# An antibody Fv against elongation factor Tu

Target, a sequence from Pseudomonadota elongation factor Tu: MEHVLAVFRLAENIPLPKVNGIGSGYFPHHKFDNIPYLVSGKHHYDDDCLHYPGESIMTTITFVSWEFIGHMIKSGDRFEVREMSKIIGYGTVINVLNEGR

Starting antibody: VH: QVQLQQSGPRLVRPSQTLSLTCAISGDSVSSTGVVWSWIRQSPSRGLEWLGRTLYIGRWDNDYAVSVKSRITVNPDTSRNQFTLQLNSVTPEDTALYYCARETSPKGEDADFYFDYWGQGTLVTVSS VL: QSALTQPASVSGSPGQSITISCTGTSSEVWDGDGVNWYQQHPDKAPKVLLYEVSKRPSGVSSRFSGSKSGNTASLTISGLQAEDQADYHCSSYYVGRYWVFGGGTKLTVL

Backbone model:
Amino acid sequence: MEHVLAVFRLAENIPLPKVNGIGSGYFPHHKFDNIPYLVSGKHHYDDDCLHYPGESIMTTITFVSWEFIGHMIKSGDRFEVREMSKIIGYGTVINVLNEGR
Amino acid sequence: QVQLQQSGPRLVRPSQTLSLTCAISGDSVSSTGVVWSWIRQSPSRGLEWLGRTLYIGRWDNDYAVSVKSRITVNPDTSRNQFTLQLNSVTPEDTALYYCARETSPKGEDADFYFDYWGQGTLVTVSS
Amino acid sequence: QSALTQPASVSGSPGQSITISCTGTSSEVWDGDGVNWYQQHPDKAPKVLLYEVSKRPSGVSSRFSGSKSGNTASLTISGLQAEDQADYHCSSYYVGRYWVFGGGTKLTVL
């Protein structure tokens, strides 16, 4: 059950861009301004393709800790996509898909 | 306290399927925010993470590339356990197998580690 | 070999400090920020000492400390004691996929 629909831009002007591409199953960290820690979420893209730095990608995300953090996320929220401290890209929440838990 | 109790055969013949069970007490296999993993240890390769299952509104699995074609990790909520199946074993699969829980002491995803381990099951693959 | 390189063995005398290194072989998949350390005594399961480079779980002695520089993380054990004789494993979370472990380091307390 997906939790969030977002648009995610994979960064290209960073020291180590994801030049080999990313596909569905990518499981990075996310940093939201109003959540004081990183949260892991698994990405699903609506195609079977790899995506590369510079692309904007319609992304559904399922968060590991949704039960604890889901009530703090809403449409329009911005977030960083990270691999630990390293910023990989940026996203904006379009819709919250599962408001129950 | 959380305890992980392993069971399964100690001897498996080549080409057969290795099956191990990890029974959980003090927690639920379907708890959110926790991850259930299998890890093995051998003298030649040390500790090797094999795969995991977790519940995030659905069951989600990931497996190490080295075993991805042969491995399945299955949760069982009715028995509060999770299992390892490793198909087509060879003598190189001889190892001490552990199940483990990973979680965070503060519920923060970025600081996960394996906090509880099963007792270990030595599995020998031999003709 | 492992994607994380550790020395096979280190030794020290009681009261001394020793350091165990853990070096990543690929900066794309590991940058040293998510390193955990586990202690394993003979015939026992591993036990976490440090996570996220330098954080200690409750109940772990402050004699265990961690740091990183570049692609190398370090575990330092100060005030070495006989019970510190064990195997030490580093691990790293490979984002989006899996955990990897170093080859392990046997610490001998002389």

Numbering is sequential along each chain. At the start, VH meets target Y37 to K42 and T62 to E67, while VL lies against target P28, H29 and E83 to S85. Every structure and every verdict on binding here comes from computation, with no experiment behind it.

## CDR-L3 and the VH loops

Problem: VH D111 has no steady target contact, and VL V95 rests against target P28 and E83. What do VH D111Y and VL V95N do?

Solution: The design ranks higher, and both swaps are kept. The pose shifts, VL N95 hydrogen-bonds to target K18, and VH R52 reaches target F27. An amide may suit the nearby lysine, but VH Y111 could also contribute, despite lacking a steady contact here.

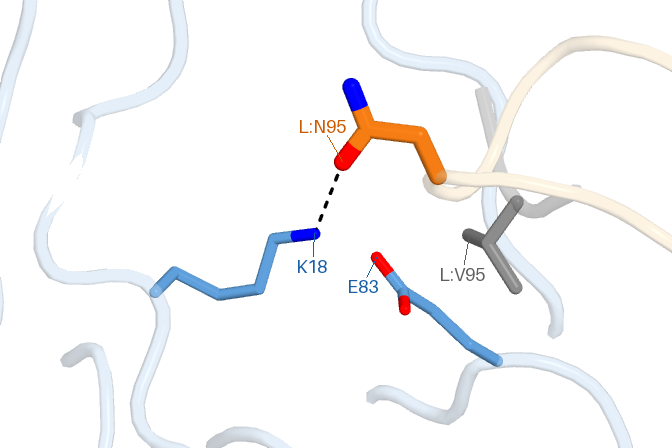
VL V95N near target K18 and E83, with the old side chain gray, the new one orange and target residues blue. Each close-up shows one of several predicted models, with close polar atoms joined by dashes; the text follows the consensus of the predictions, so the two can differ.

Problem: VL Y93 hydrogen-bonds to the target F27 backbone and touches target H29 and M84, while VL N95 bonds to target K18. What follows from VL Y93R and N95L?

Solution: The design ranks far lower, and no reliable pose emerges. Leucine cannot replace the amide's hydrogen bond, which may matter, though either swap could be responsible.

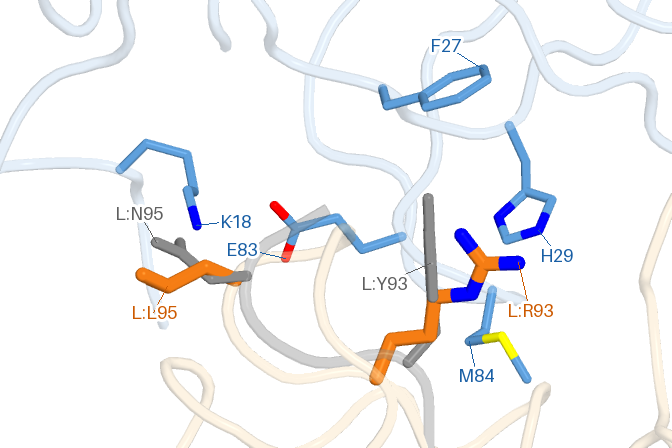
VL N95L and Y93R, laid onto the earlier pose, with target K18, F27, H29 and M84.

Problem: VH T32 hydrogen-bonds to target E67, and VH R52 lies against target F27. How do VH T32W and R52W fare?

Solution: They are predicted to weaken binding greatly. The antibody cannot be placed with confidence, perhaps because one or both tryptophans crowd the interface.

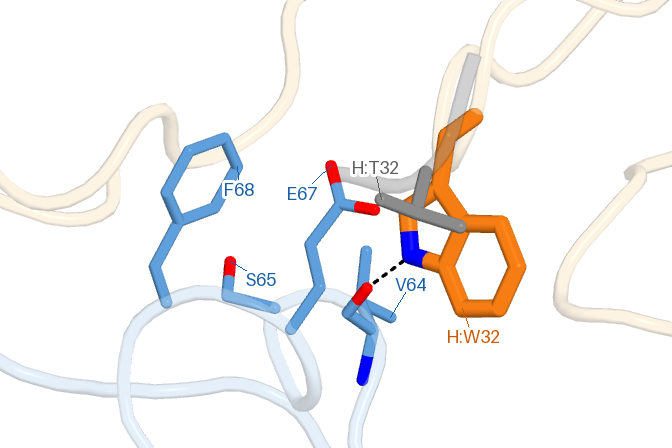
VH T32W beside target V64, S65, E67 and F68.

Problem: VH R52 touches target F27, and VL Y93 meets target F27, H29 and M84. What about VH R52M with VL Y93V?

Solution: The ranking is about the same, and neither swap is kept. VH M52 only grazes target F27, as VL V93 does target M84. New contacts from VL N95 to target Y26 and VL R97 to target F27 may compensate.

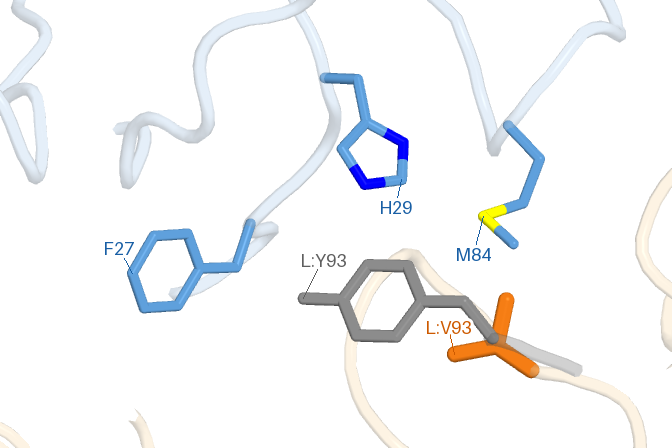
VL Y93V beside target F27, H29 and M84.

Problem: VH D60 forms a salt bridge with target K42, and VL N95 hydrogen-bonds to target K18. What happens with VH D60S and VL N95L?

Solution: The pair is expected to reduce affinity sharply and yields no trustworthy pose. Each swap removes a lysine's partner, so both plausibly contribute.

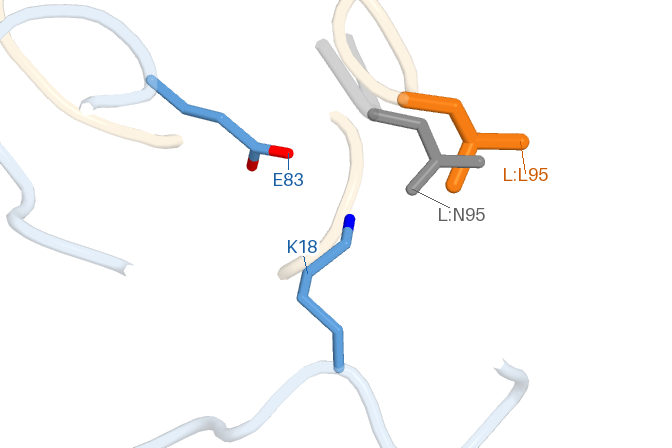
VL N95L near target K18 and E83.

Problem: VH Y111 has no steady partner, while VL N95 bonds to target K18. Where do VH Y111D and VL N95I rank?

Solution: They rank lower than the best design so far. VH D111 makes no steady contact, and VL I95 trades the lysine bond for contact with target Y26 and E83. This resembles the starting combination, again without separating the two positions.

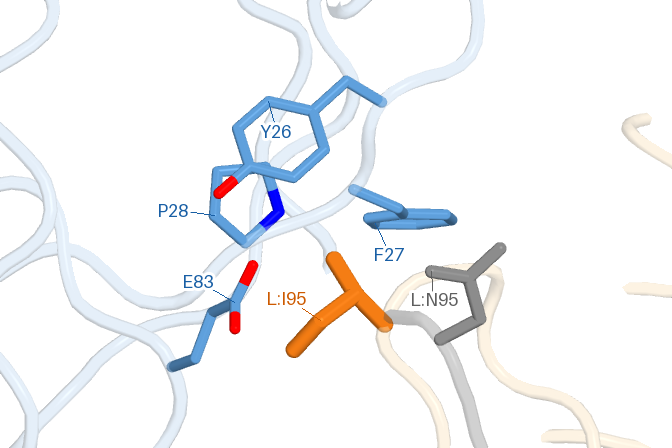
VL N95I among target Y26, F27, P28 and E83.

Problem: VH P105 sits against target Y37, and VL N95 bonds to target K18. What comes of VH P105L with VL N95L?

Solution: Predicted binding is much weaker, with no dependable pose. Losing proline may loosen CDR-H3. However, VL N95L now recurs in three large losses, which implicates it without isolating it.

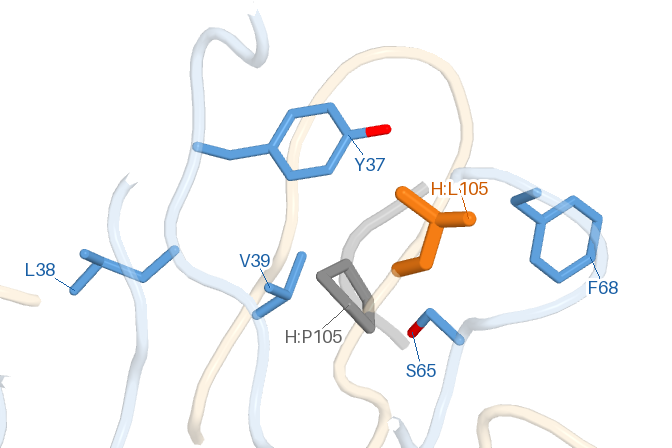
VH P105L near target Y37, L38, V39 and F68.

## The VH loops and the VL flank

Problem: VH T32 hydrogen-bonds to target E67, and VH P105 touches target Y37. What do VH T32L and P105Y change?

Solution: The design ranks lower. In a shifted pose, VH L32 meets target D46 and M58, VH Y105 meets target V7 and M58, and VH D62 loses its salt bridge to target K42. The larger side chains may fit the original site poorly.

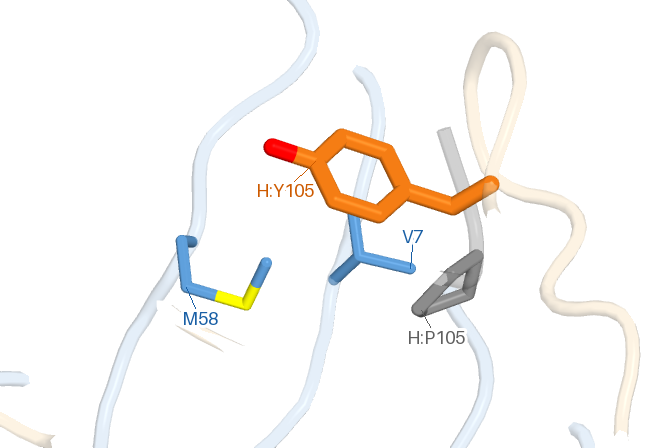
VH P105Y with target V7 and M58.

Problem: VH T32 bonds to target E67, and VH I56 covers target T62 and V64. How do VH T32I and I56T compare?

Solution: Predicted binding is essentially unchanged, and the swaps are set aside. VH I32 rests on target S65 and E67, while VH T56 retains target T62. Both residue types branch at the beta carbon, so similar shape may explain the tolerance.

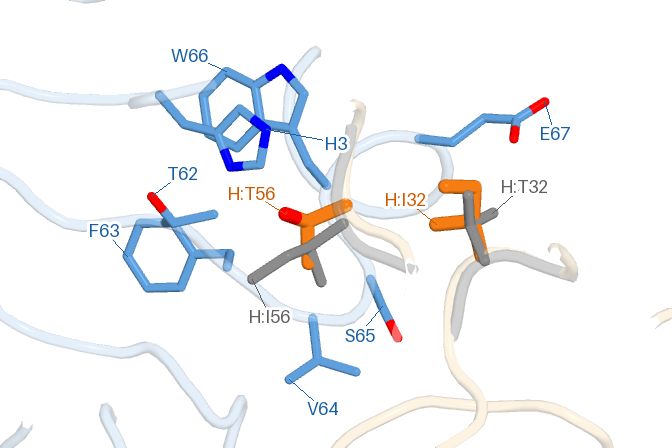
VH I56T and T32I near target T62, V64, S65 and E67.

Problem: VH I56 touches target T62 and V64, while VL E52 has no steady contact. What is the effect of VH I56Y and VL E52H?

Solution: They are expected to reduce affinity. VH Y56 keeps the same partners, and VL H52 brushes target M84. VH L54 loses target V64, possibly displaced by the larger ring.

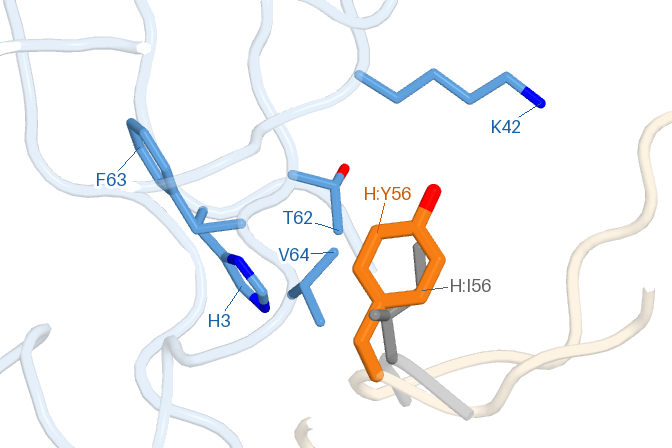
VH I56Y beside target T62, F63 and V64.

Problem: VH N61 only skims target K42, as VL G34 does target M84. What results from VH N61Y and VL G34L?

Solution: This design ranks lower. VH Y61 stays marginal, while VL L34 settles against target E83 and M84. Elsewhere, VH K106 loses target F68 and VL S27 loses target L16, which may outweigh the local gain.

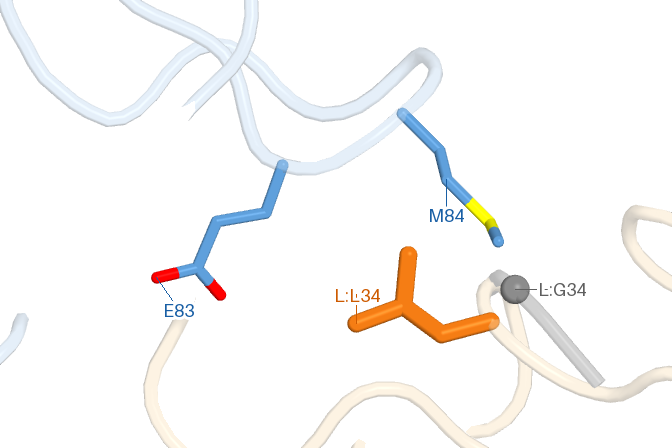
VL G34L beside target E83 and M84.

## The polar residues around the site

Problem: VL E28 hydrogen-bonds to target N20, and VL N95 to target K18. How do VL E28D and N95D fare?

Solution: They are predicted to strengthen binding, giving a new best design so far. VL D28 grazes target P17, and VL D33 gains a hydrogen bond to target S85. VL D95 forms a salt bridge with target K18, which may offset its closeness to the acidic target E83.

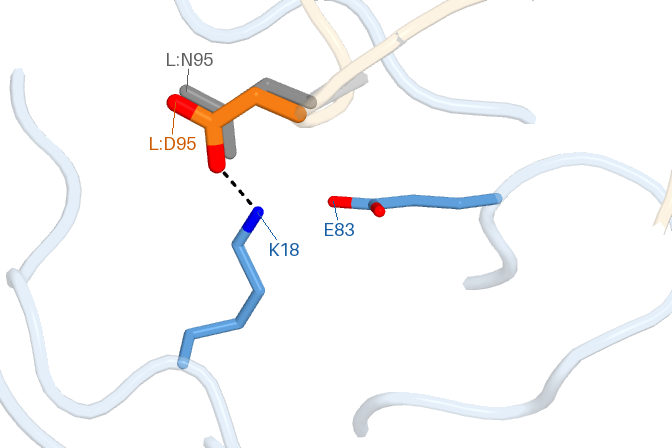
VL N95D with target K18 and E83.

Problem: VH G33 lightly touches target V64, while VL D95 pairs with target K18 near target E83. What do VH G33T and VL D95N do?

Solution: The design ranks higher, and both swaps carry forward. VH T33 brushes target V64 and S65. VL N95 hydrogen-bonds to target K18, touches target Y26 and forms a backbone bond with target F27. A neutral amide may hold the lysine without repelling the glutamate, though the threonine could share the credit.

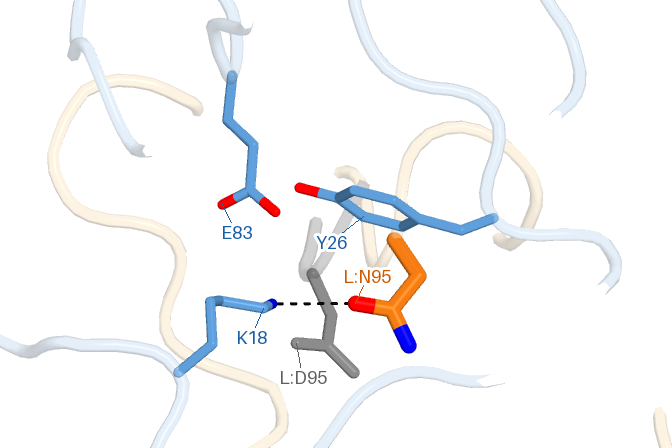
VL D95N with target K18, Y26 and E83.

Problem: VL G96 grazes target F27, and VL R97 bonds to the target G25 backbone close to target K42. What follows from VL G96D and R97E?

Solution: Expected affinity falls steeply. The pose shifts, VL D96 only skims target K18, and VL E97 has no steady partner. Losing the arginine's bond or the glycine's flexibility may cost more than relieving charge repulsion gains.

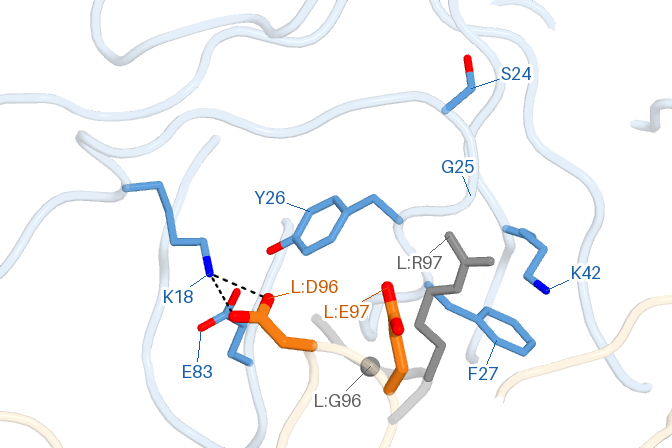
VL R97E and G96D near target K18, G25, F27 and K42.

Problem: VH T32 now hydrogen-bonds to target S65, and VL Y93 leans on target M84. Where do VH T32S and VL Y93R rank?

Solution: They rank lower. VH S32 holds target S65 only through the backbone, VL R93 makes no steady contact, and the salt bridge from VH D62 to target K42 disappears. Arginine may be a poor neighbour for methionine, and serine lacks threonine's branch.

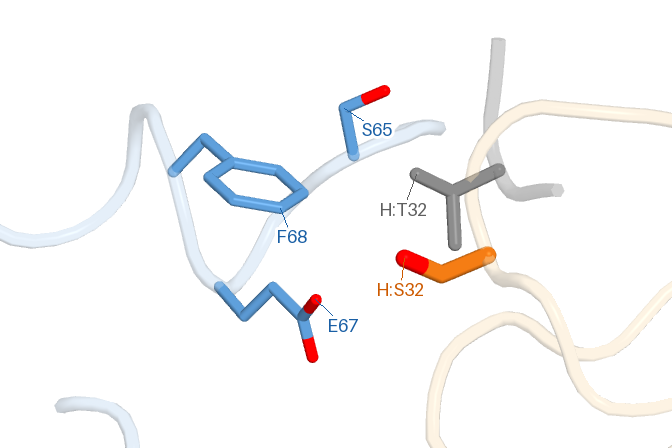
VH T32S beside target S65, E67 and F68.

Problem: VH D60 forms a salt bridge with target K42, and VL D28 now hydrogen-bonds to target N20. What about VH D60M and VL D28Y?

Solution: The swaps are predicted to weaken binding greatly. VH M60 still touches target K42 but cannot pair with its charge, and VL Y28 finds no steady partner. The lost polar bonds are the likely cause.

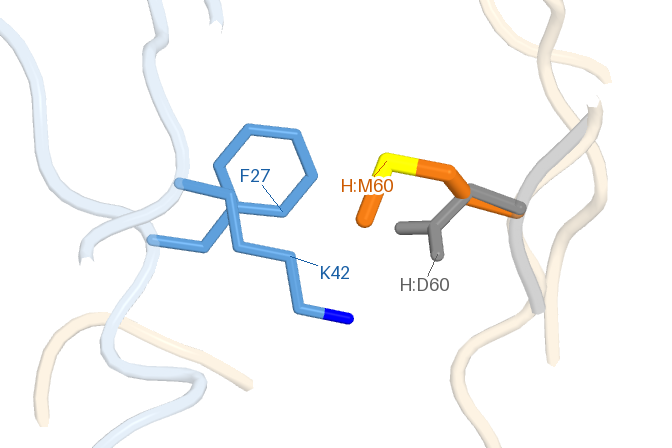
VH D60M near target F27 and K42.

## The whole interface

The best design overall is: VH: QVQLQQSGPRLVRPSQTLSLTCAISGDSVSSTTVVWSWIRQSPSRGLEWLGRTLYIGRWDNDYAVSVKSRITVNPDTSRNQFTLQLNSVTPEDTALYYCARETSPKGEDAYFYFDYWGQGTLVTVSS VL: QSALTQPASVSGSPGQSITISCTGTSSDVWDGDGVNWYQQHPDKAPKVLLYEVSKRPSGVSSRFSGSKSGNTASLTISGLQAEDQADYHCSSYYNGRYWVFGGGTKLTVL

It carries VH G33T and D111Y with VL E28D and V95N, ranks far higher than the start and has a confidently predicted interface.

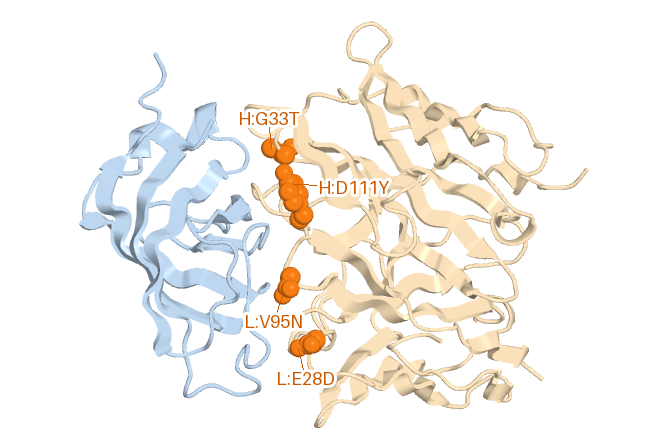
The final complex, with the target pale blue, the antibody pale orange and side chains that differ from the start as orange spheres.

Because the swaps come in pairs, preferences at single positions are inferences. In VH, the predictions favor acids at 60 and 62 facing target K42, and compact, beta-branched residues at 32 and 56, facing target S65 and T62. VH D109 hydrogen-bonds to target Y37, S40 and S65, and in the final model the aromatic VH Y111 lies against target F27, S40 and V64.

In VL, they favor asparagine at 95 for target K18, a hydrogen-bond acceptor at 28 for target N20, and glycine and arginine at 96 and 97 beside target F27 and G25. Either tyrosine or valine appears acceptable at VL 93, near target M84.

The predictions disfavor designs with leucine at VL 95, arginine at VL 93, acids at both VL 96 and 97, or a neutral residue at VH 60. They also argue against large side chains at VH 32, 56 and 105, even where these make new contacts.